User: The target is a DUF3077 domain-containing protein from Pseudomonas: MDRYEPVNKSGITNAPTEELIKSMSQVAATLRSSFTLLLSAAVRLAEAGQDEEASGLVKLAKVIEDAEDTMRIHTKDASEGKIVKLNLH
The starting binder is a nanobody: QVQLVESGGGLVQAGGSLRLSCAASGNILYSLSMGWYRQTPGSQRELVATIPRIAGVFAGNTNYVDSVKGRFTISGDNAKNTVYLQMSSLKPEDTAVYYCNLLSFDGRGGRLYNYWGQGTQVTVSS

A model of the two together, with the target as the first chain:
């Protein structure tokens, strides 16, 4: 019966948790890319004199940065064995 | 407080080259871009070249006014918080006061601020 794989001290993860870590890391990378794109767009809007629109993109970019930070905290917690994905049947 | 220190202007003959420098210091944590604008008497300041500076890193798509494309190159030094404008094939029409610019936002409200250097004169003689 495959109820779960316990965290291995030498690896601190199991295979399902390693897949979760990879997935969360990819989401964090996407949020980082979105952050930099939004700030670059805000720069162009500001250069075109559209300051209110540029400010709106900066505010959104900050929300995305906070989301990335949260995701990286969860990724770190999973890597340290504090979050475990179980393979239950 | 942001401080911008410009250097490198002067008098040069048409076809010549100059390199402008602008070092930024002070509260630059929230900077978004740096660059150069220029102004002649009786006109508004014109964007010349800008480079994004996101999270302390000069990177991304540079922006140039059409009249300088292929002749001017903007670049940055992350360690020195310094932006450079390499000006080549200079024309009398490039004669202006060149101002360093830093675009920033406040970390709370997302309001944008422009900071300006004192300006450096570039004069291109025939």
């Amino acid at each position: 019966m495959d109820r779960y794989e316990p965290v291995n001290k030498s690896g601190i993860t199991n295979a399902p948790t390693e897949e979760l870590i990879k997935s969360m890391s990819q989401v964090a990378a996407t949020l980082r890319s979105s952050f930099t794109l939004l700030l670059s767009a805000a720069v162009r809007l500001a250069e075109a004199g559209q300051d209110e629109e540029a400010s709106g993109l900066v505010k959104l970019a900050k929300v995305i940065e906070d989301a990335e930070d949260t995701m990286r905290i969860h990724t770190k917690d999973a890597s340290e064995g504090k979050i475990v994905k179980l393979n239950l049947h | 407080q942001v401080q911008l220190v410009e250097s490198g202007g002067g008098l040069v003959q048409a076809g010549g080259s100059l390199r402008l420098s602008c070092a930024a210091s002070g509260n630059i944590l929230y900077s978004l871009s740096m660059g150069w604008y220029r102004q002649t008497p009786g006109s508004q300041r014109e964007l010349v070249a800008t480079i994004p500076r996101i999270a302390g890193v000069f990177a991304g798509n540079t922006n140039y006014v059409d009249s300088v494309k292929g002749r001017f190159t903007i670049s940055g030094d992350n360690a020195k918080n310094t932006v450079y404008l390499q000006m080549s094939s200079l024309k009398p029409e490039d004669t202006a006061v060149y101002y360093c610019n830093l675009l920033s936002f406040d970390g709370r409200g997302g309001r944008l601020y422009n900071y300006w250097g004192q300006g450096t004169q570039v004069t291109v003689s025939s």
Where do they meet?

Model: On a helical face of the target, where hydrophobic Leu39, Val43 and Val58 lie among polar residues such as Glu47, Asp51 and Ser55. All structures and binding effects here are computed, not measured. Numbering runs sequentially along each chain, with no antibody scheme.

User: The first trial makes binder swaps L103I, F105L, G107Y and G109S in CDR3. Leu103 rests on target Ala46 and Phe105 on Val58, while the glycines graze target Lys62, Ser55 and Lys59. Which way, if any, does binding move?

Model: Sharply downward, in the prediction. No reliable bound arrangement emerges, so blame can't be assigned among the swaps. The starting design remains the baseline.

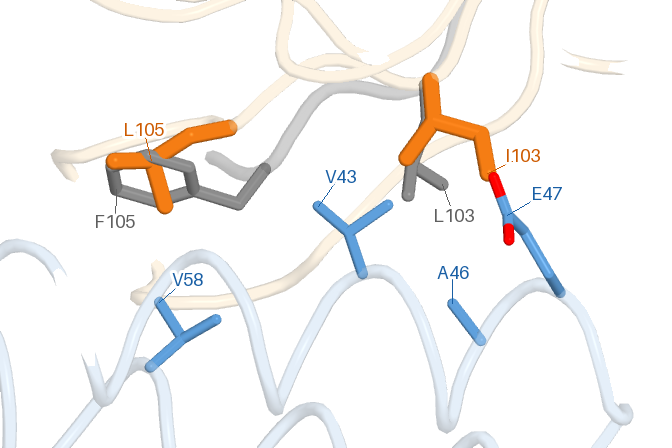
L103I and F105L near target Val43, Ala46, Glu47 and Val58, with old side chains gray, new ones orange and target residues blue. The close-ups each come from a single predicted structure, whose polar contacts are dashed; the discussion ignores those that don't recur across predictions.

User: Next is S33N with F105L. CDR1's Ser33 touches target Val43, and Phe105 covers target Val58. Does the pair do anything to binding?

Model: Yes, it's predicted to weaken it greatly, leaving no dependable complex. Both failures so far remove the Phe105 ring, which is suggestive, but neither isolates it.

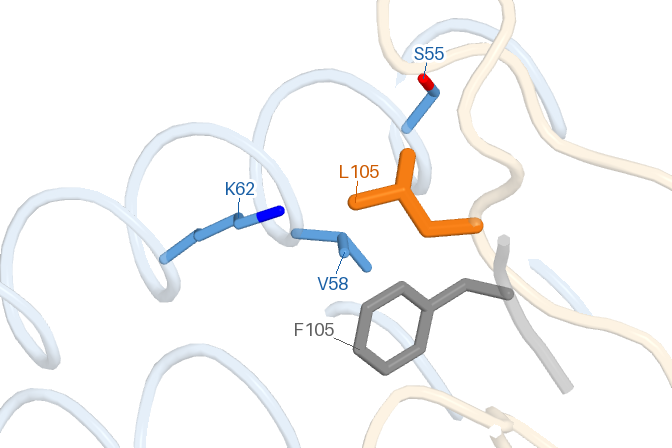
F105L beside target Ser55, Val58 and Lys62.

User: CDR2's Thr50 lies against target Glu47 and hydrogen-bonds to it. How does T50N affect the thermodynamic favourability of binding?

Model: Computed favourability plummets, and the binder's placement becomes uncertain. Asparagine can also donate hydrogen bonds, so threonine's particular shape and reach probably matter.

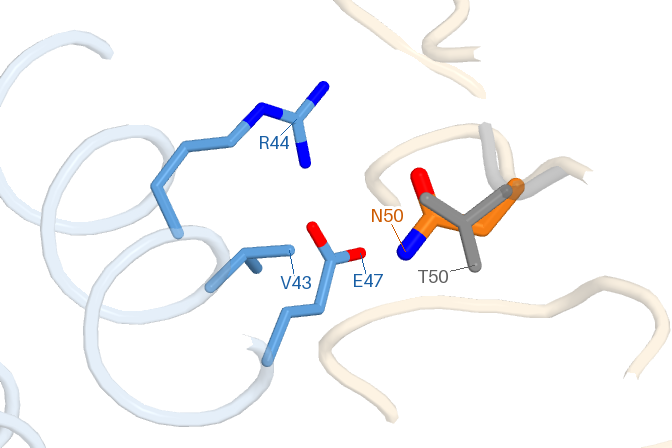
T50N, laid onto the earlier design's pose, near target Val43, Arg44 and Glu47.

User: Pro52, also in CDR2, has no lasting contact with the target. Is the P52L variant a weaker or stronger partner?

Model: Stronger, the prediction suggests, and it becomes the baseline. Leu52 packs against target Ser40 and Val43, and binder Ile54 gains target Thr36, though binder Ser33 loosens from Val43. The longer hydrophobic side chain probably covers surface that proline can't reach.

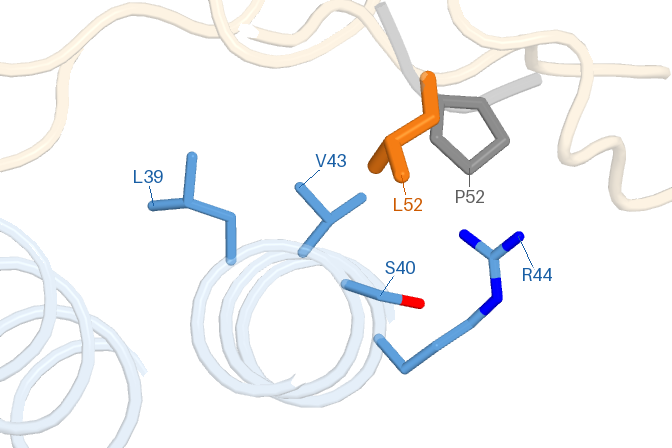
P52L facing target Leu39, Ser40, Val43 and Arg44.

User: CDR3's Gly110 hydrogen-bonds to target Ser55 through its backbone. G110Y: good idea or bad idea for binding?

Model: Neither, really. Predicted binding holds steady, so the baseline stays. Tyr110 keeps the bond and adds packing against target Val58, Lys59 and Lys62, but those contacts bring no evident benefit.

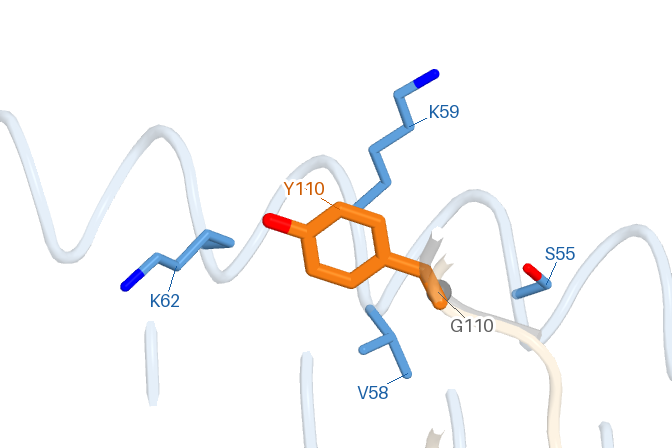
G110Y alongside target Ser55, Val58, Lys59 and Lys62.

User: Can you tell me whether G110S, at that same glycine bonded to target Ser55, damages the interface?

Model: No, binding is expected to hold, and the baseline is unchanged. Ser110 retains the bond and touches target Val58 and Lys59. Since the bond uses the backbone, it plausibly tolerates both small and large side chains.

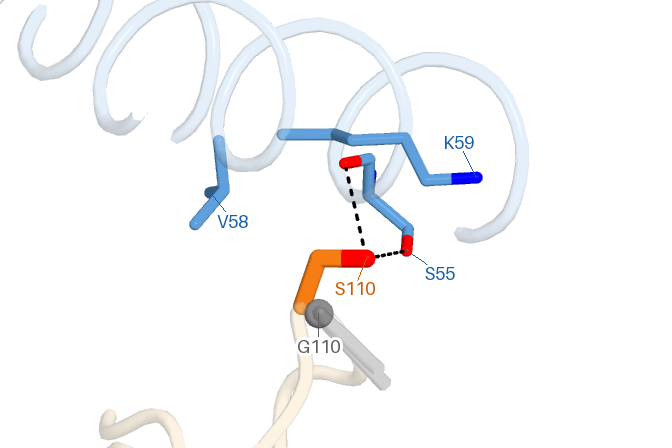
G110S alongside target Ser55, Val58 and Lys59.

User: Now T50I with L103M. Thr50 bonds to target Glu47, and Leu103 currently leans on target Val43. In what direction does binding go?

Model: Far downward, as modelled, with no credible docking. Isoleucine is branched like threonine but lacks the hydroxyl for Glu47. That may be the cause, although L103M could contribute.

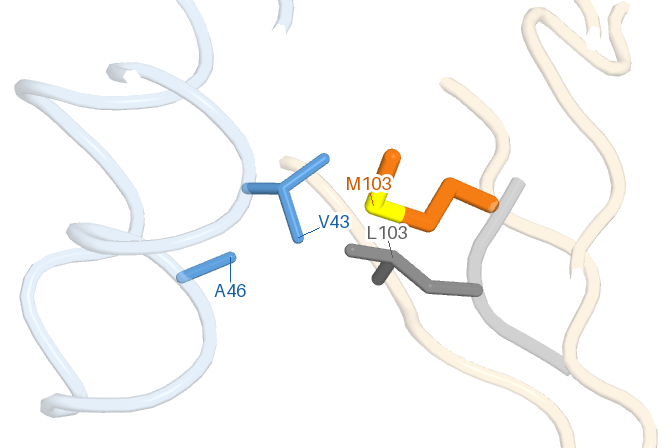
L103M near target Val43 and Ala46.

User: Take L32R, T50S, L103P and G109R. CDR1's Leu32 contacts target Leu39, Thr50 holds Glu47, Leu103 meets Val43, and Gly109 skims Ser55 and Lys59. Do they change binding at all?

Model: Yes, predicted binding is much weaker, and no convincing complex forms. Putting a charge beside hydrophobic Leu39, or a proline in CDR3, could be disruptive, but the effects can't be separated.

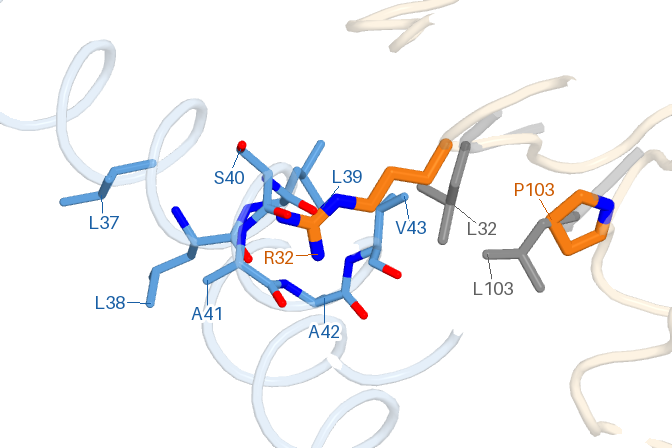
L32R and L103P, laid onto the earlier design's pose, by the target stretch from Leu37 to Val43.

User: What about S33N, I54V, G110E and R111H? Ser33 brushes target Val43, Ile54 packs against Thr36 and Leu39, Gly110 bonds to Ser55, and Arg111 just reaches Ser55. What happens to the favourability of binding?

Model: It falls steeply in the prediction, with no trustworthy structure to explain why. S33N has now appeared in two failures, never alone. The baseline still carries only P52L.

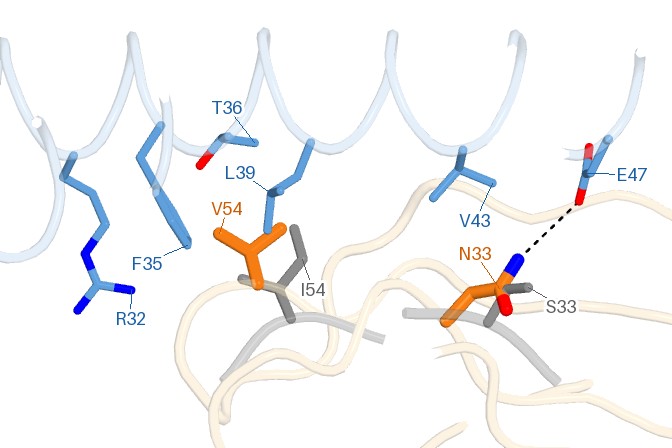
I54V and S33N near target Phe35, Thr36, Leu39 and Val43.

User: CDR2's Ala55 only grazes target Arg32, as binder Arg111 does target Ser55. Do A55D and R111K make a weaker or stronger partner?

Model: A stronger one is predicted, and both swaps join the baseline. Binder Asp55 forms a salt bridge with target Arg32, despite the like charge of target Glu65 nearby. Lys111 still hardly touches Ser55, so the bridge is the likelier explanation, though it isn't tested alone.

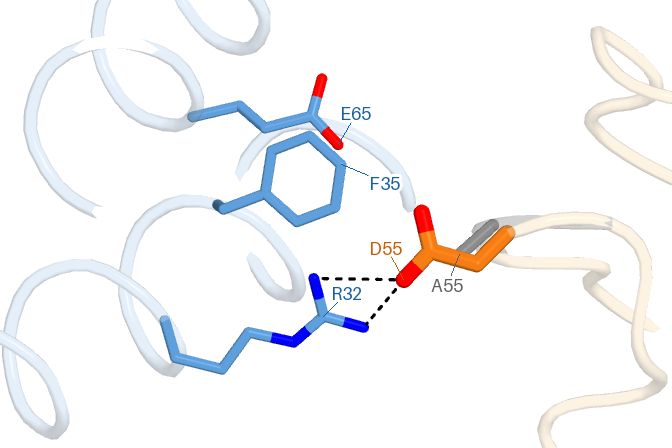
A55D with target Arg32, Phe35 and Glu65.

User: Binder Leu32 sits on target Leu39, and CDR3's Leu112 on target Ala54. L32F plus L112I: good idea or bad?

Model: Bad idea; predicted binding drops heavily. Phe32 moves onto target Val43 and Val58, while Ile112 touches Ala54, Ser55 and Val58. Binder Leu52 gains target Leu39, but it and Leu103 lose Val43, and Thr50 loses its packing on Glu47. The bulky ring may be displacing its neighbours.

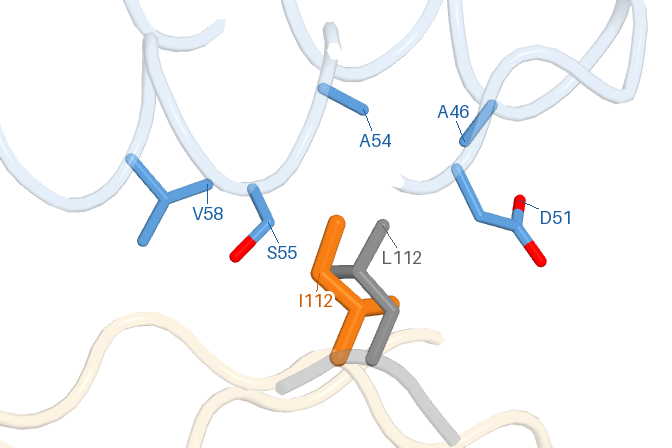
L112I near target Ala46, Asp51, Ala54, Ser55 and Val58.

User: Next come I28A, V57R, G107F and N114Y. Gly107 brushes target Lys62, and the others have no consistent target contact. Would these damage the interface?

Model: No, they're predicted to benefit binding, and all enter the baseline. Phe107 packs against target Val58 and Lys62, and Tyr114 both lies against and hydrogen-bonds to target Asp51. Ala28 and Arg57 stay out of contact.

Binder Tyr30 also gains target Val58, and Phe105 gains Ser55 and Lys59, while binder Leu32 and Ile54 leave target Leu39 and Leu103 leaves Val43. The new rings plausibly help by covering valine and the lysine's hydrocarbon stem and supplying a hydroxyl, but no swap is isolated.

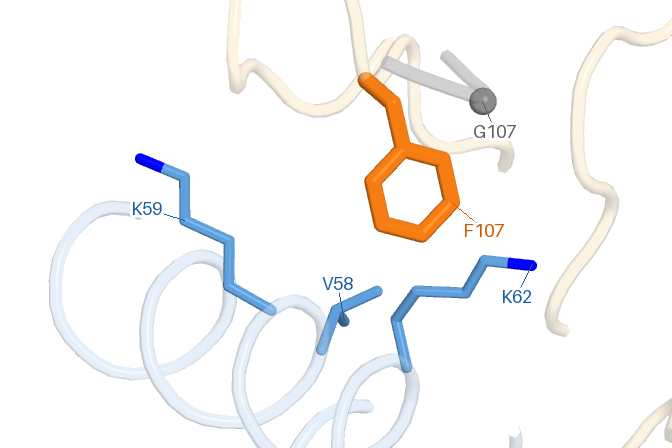
G107F against target Val58, Lys59 and Lys62.

User: Binder Leu32 now rests on target Val58, and Tyr114 bonds to Asp51. Which way would L32M with Y114R move binding?

Model: Neither way; the prediction stays put, as does the baseline. Met32 spans target Leu39 and Val58. Arg114 forms a salt bridge with target Asp51 and a hydrogen bond to Ala46's backbone, and Leu103 picks up Val43 and Ala46. These may be equivalent substitutes, or a gain and a loss may cancel.

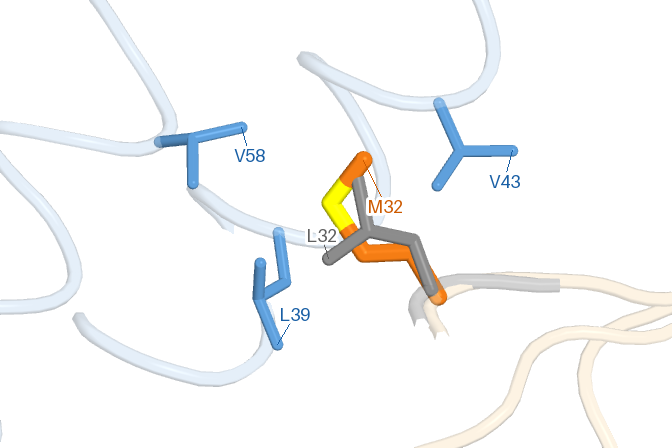
L32M among target Leu39, Val43 and Val58.

User: Phe105 now lies across target Ser55, Val58 and Lys59. Does F105Q do anything to binding?

Model: Yes, it weakens predicted binding, so Phe105 stays. Gln105 keeps only Val58, and binder Tyr30 loses that residue, although Gly110's backbone bond to target Ser55 returns. A broad hydrophobic ring probably covers this patch better than a polar amide.

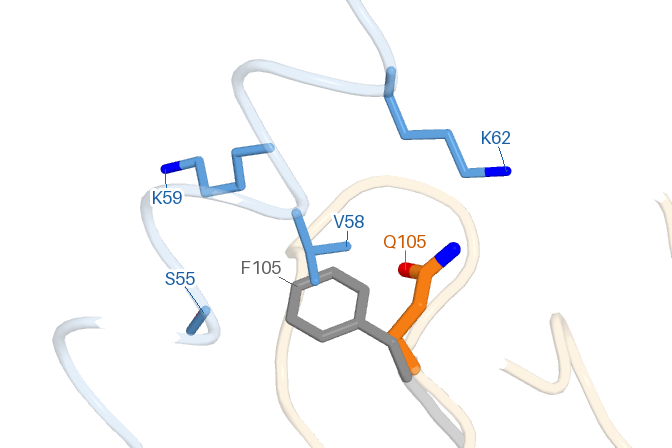
F105Q near target Ser55, Val58, Lys59 and Lys62.

User: Leu112 currently packs against target Asp51. How does L112N affect the favourability of binding?

Model: The computed favourability goes down, and Leu112 is kept. Asn112 trades the packing for a hydrogen bond to Asp51's backbone, which probably doesn't repay the lost hydrophobic contact and the cost of shedding water.

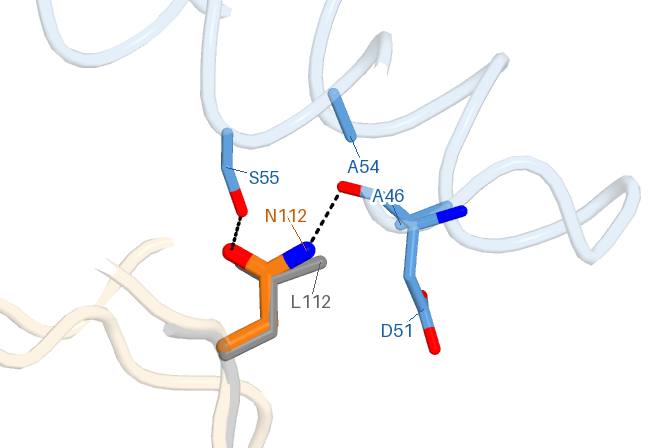
L112N beside target Ala46, Asp51, Ala54 and Ser55.

User: With binder Leu32 on target Val58 and Thr50 bonded to Glu47, is the L32F and T50K variant a weaker or stronger partner?

Model: Much weaker, by the prediction. Phe32 contacts target Leu39, Val43 and Val58, and Lys50 touches Val43 and makes a salt bridge with Glu47. Binder Tyr37, Leu103 and Tyr114 gain contacts too. But CDR2 loses its hold: Leu52 leaves target Val43, Ile54 leaves Thr36, and Asp55 loses its bridge to Arg32. The larger side chains may be prying that loop away.

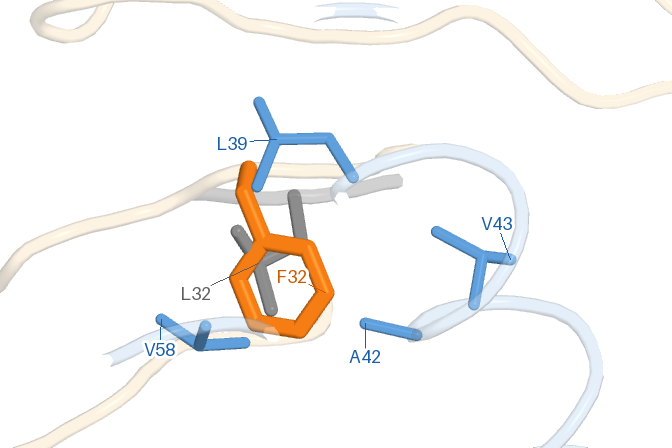
L32F among target Leu39, Ala42, Val43 and Val58.

User: Consider L52F, F105R, L112F and Y114F. Leu52 touches target Ser40 and Val43, Phe105 covers Ser55, Val58 and Lys59, and Leu112 and Tyr114 both meet Asp51. Good idea or bad?

Model: Bad idea; predicted binding collapses, with no reliable placement. Arg105 would bring positive charge near target Lys59, and Phe114 lacks the hydroxyl for Asp51, but any of the swaps could contribute.

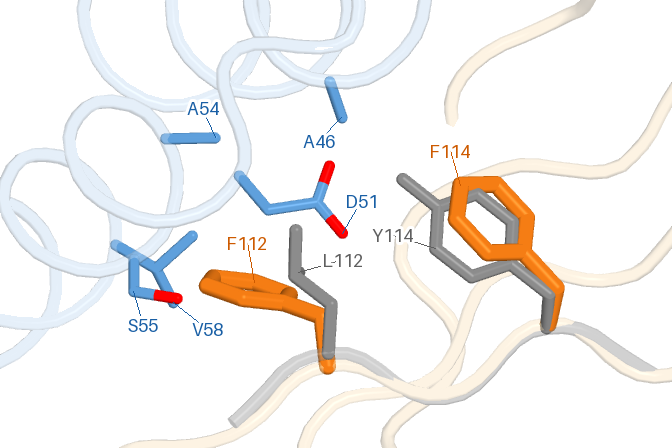
Y114F and L112F, laid onto the earlier design's pose, near target Ala46, Asp51, Ala54, Ser55 and Val58.

User: Which design comes out best overall?

Model: The baseline carrying I28A, P52L, A55D, V57R, G107F, R111K and N114Y: QVQLVESGGGLVQAGGSLRLSCAASGNALYSLSMGWYRQTPGSQRELVATILRIDGRFAGNTNYVDSVKGRFTISGDNAKNTVYLQMSSLKPEDTAVYYCNLLSFDFRGGKLYYYWGQGTQVTVSS
It is predicted to bind far better than the starting design, with moderate confidence in the modelled interface.

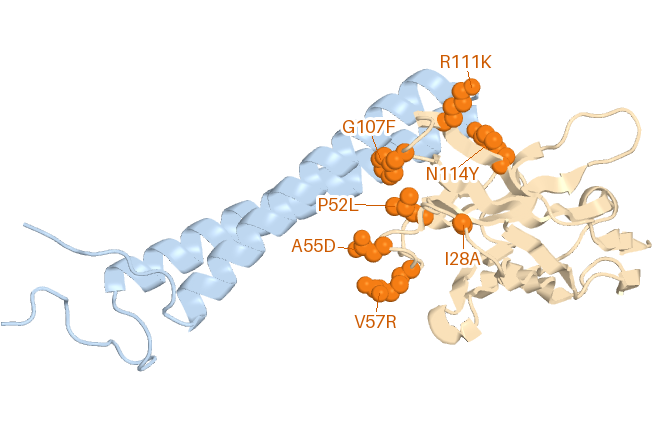
The whole final complex, with the target pale blue, the binder pale orange and side chains that differ from the start as orange spheres.

User: So what does this target want from a binder?

Model: Around target Glu47, the predictions favor keeping Thr50, supported by framework Leu47 and Asn63. Nearby, they favor leucine at binder position 52 against target Ser40 and Val43, Ile54 on target Phe35 and Thr36, and probably an aspartate at binder position 55 for target Arg32.

Target Val58 suits hydrophobic cover from binder Tyr30, Leu32, Phe105 and Phe107. At target Asp51, the predictions favor Leu112 for packing and a hydrogen-bond donor at 114, either tyrosine or possibly arginine. Binder position 110 tolerates serine or tyrosine without gain.

They disfavor polar replacements for Phe105 or Leu112 and any tested change to Thr50. Phenylalanine at binder position 32 and asparagine at 33 are suspect, though seen only in combinations. Extra contacts alone don't ensure better predicted binding, especially when established ones are lost.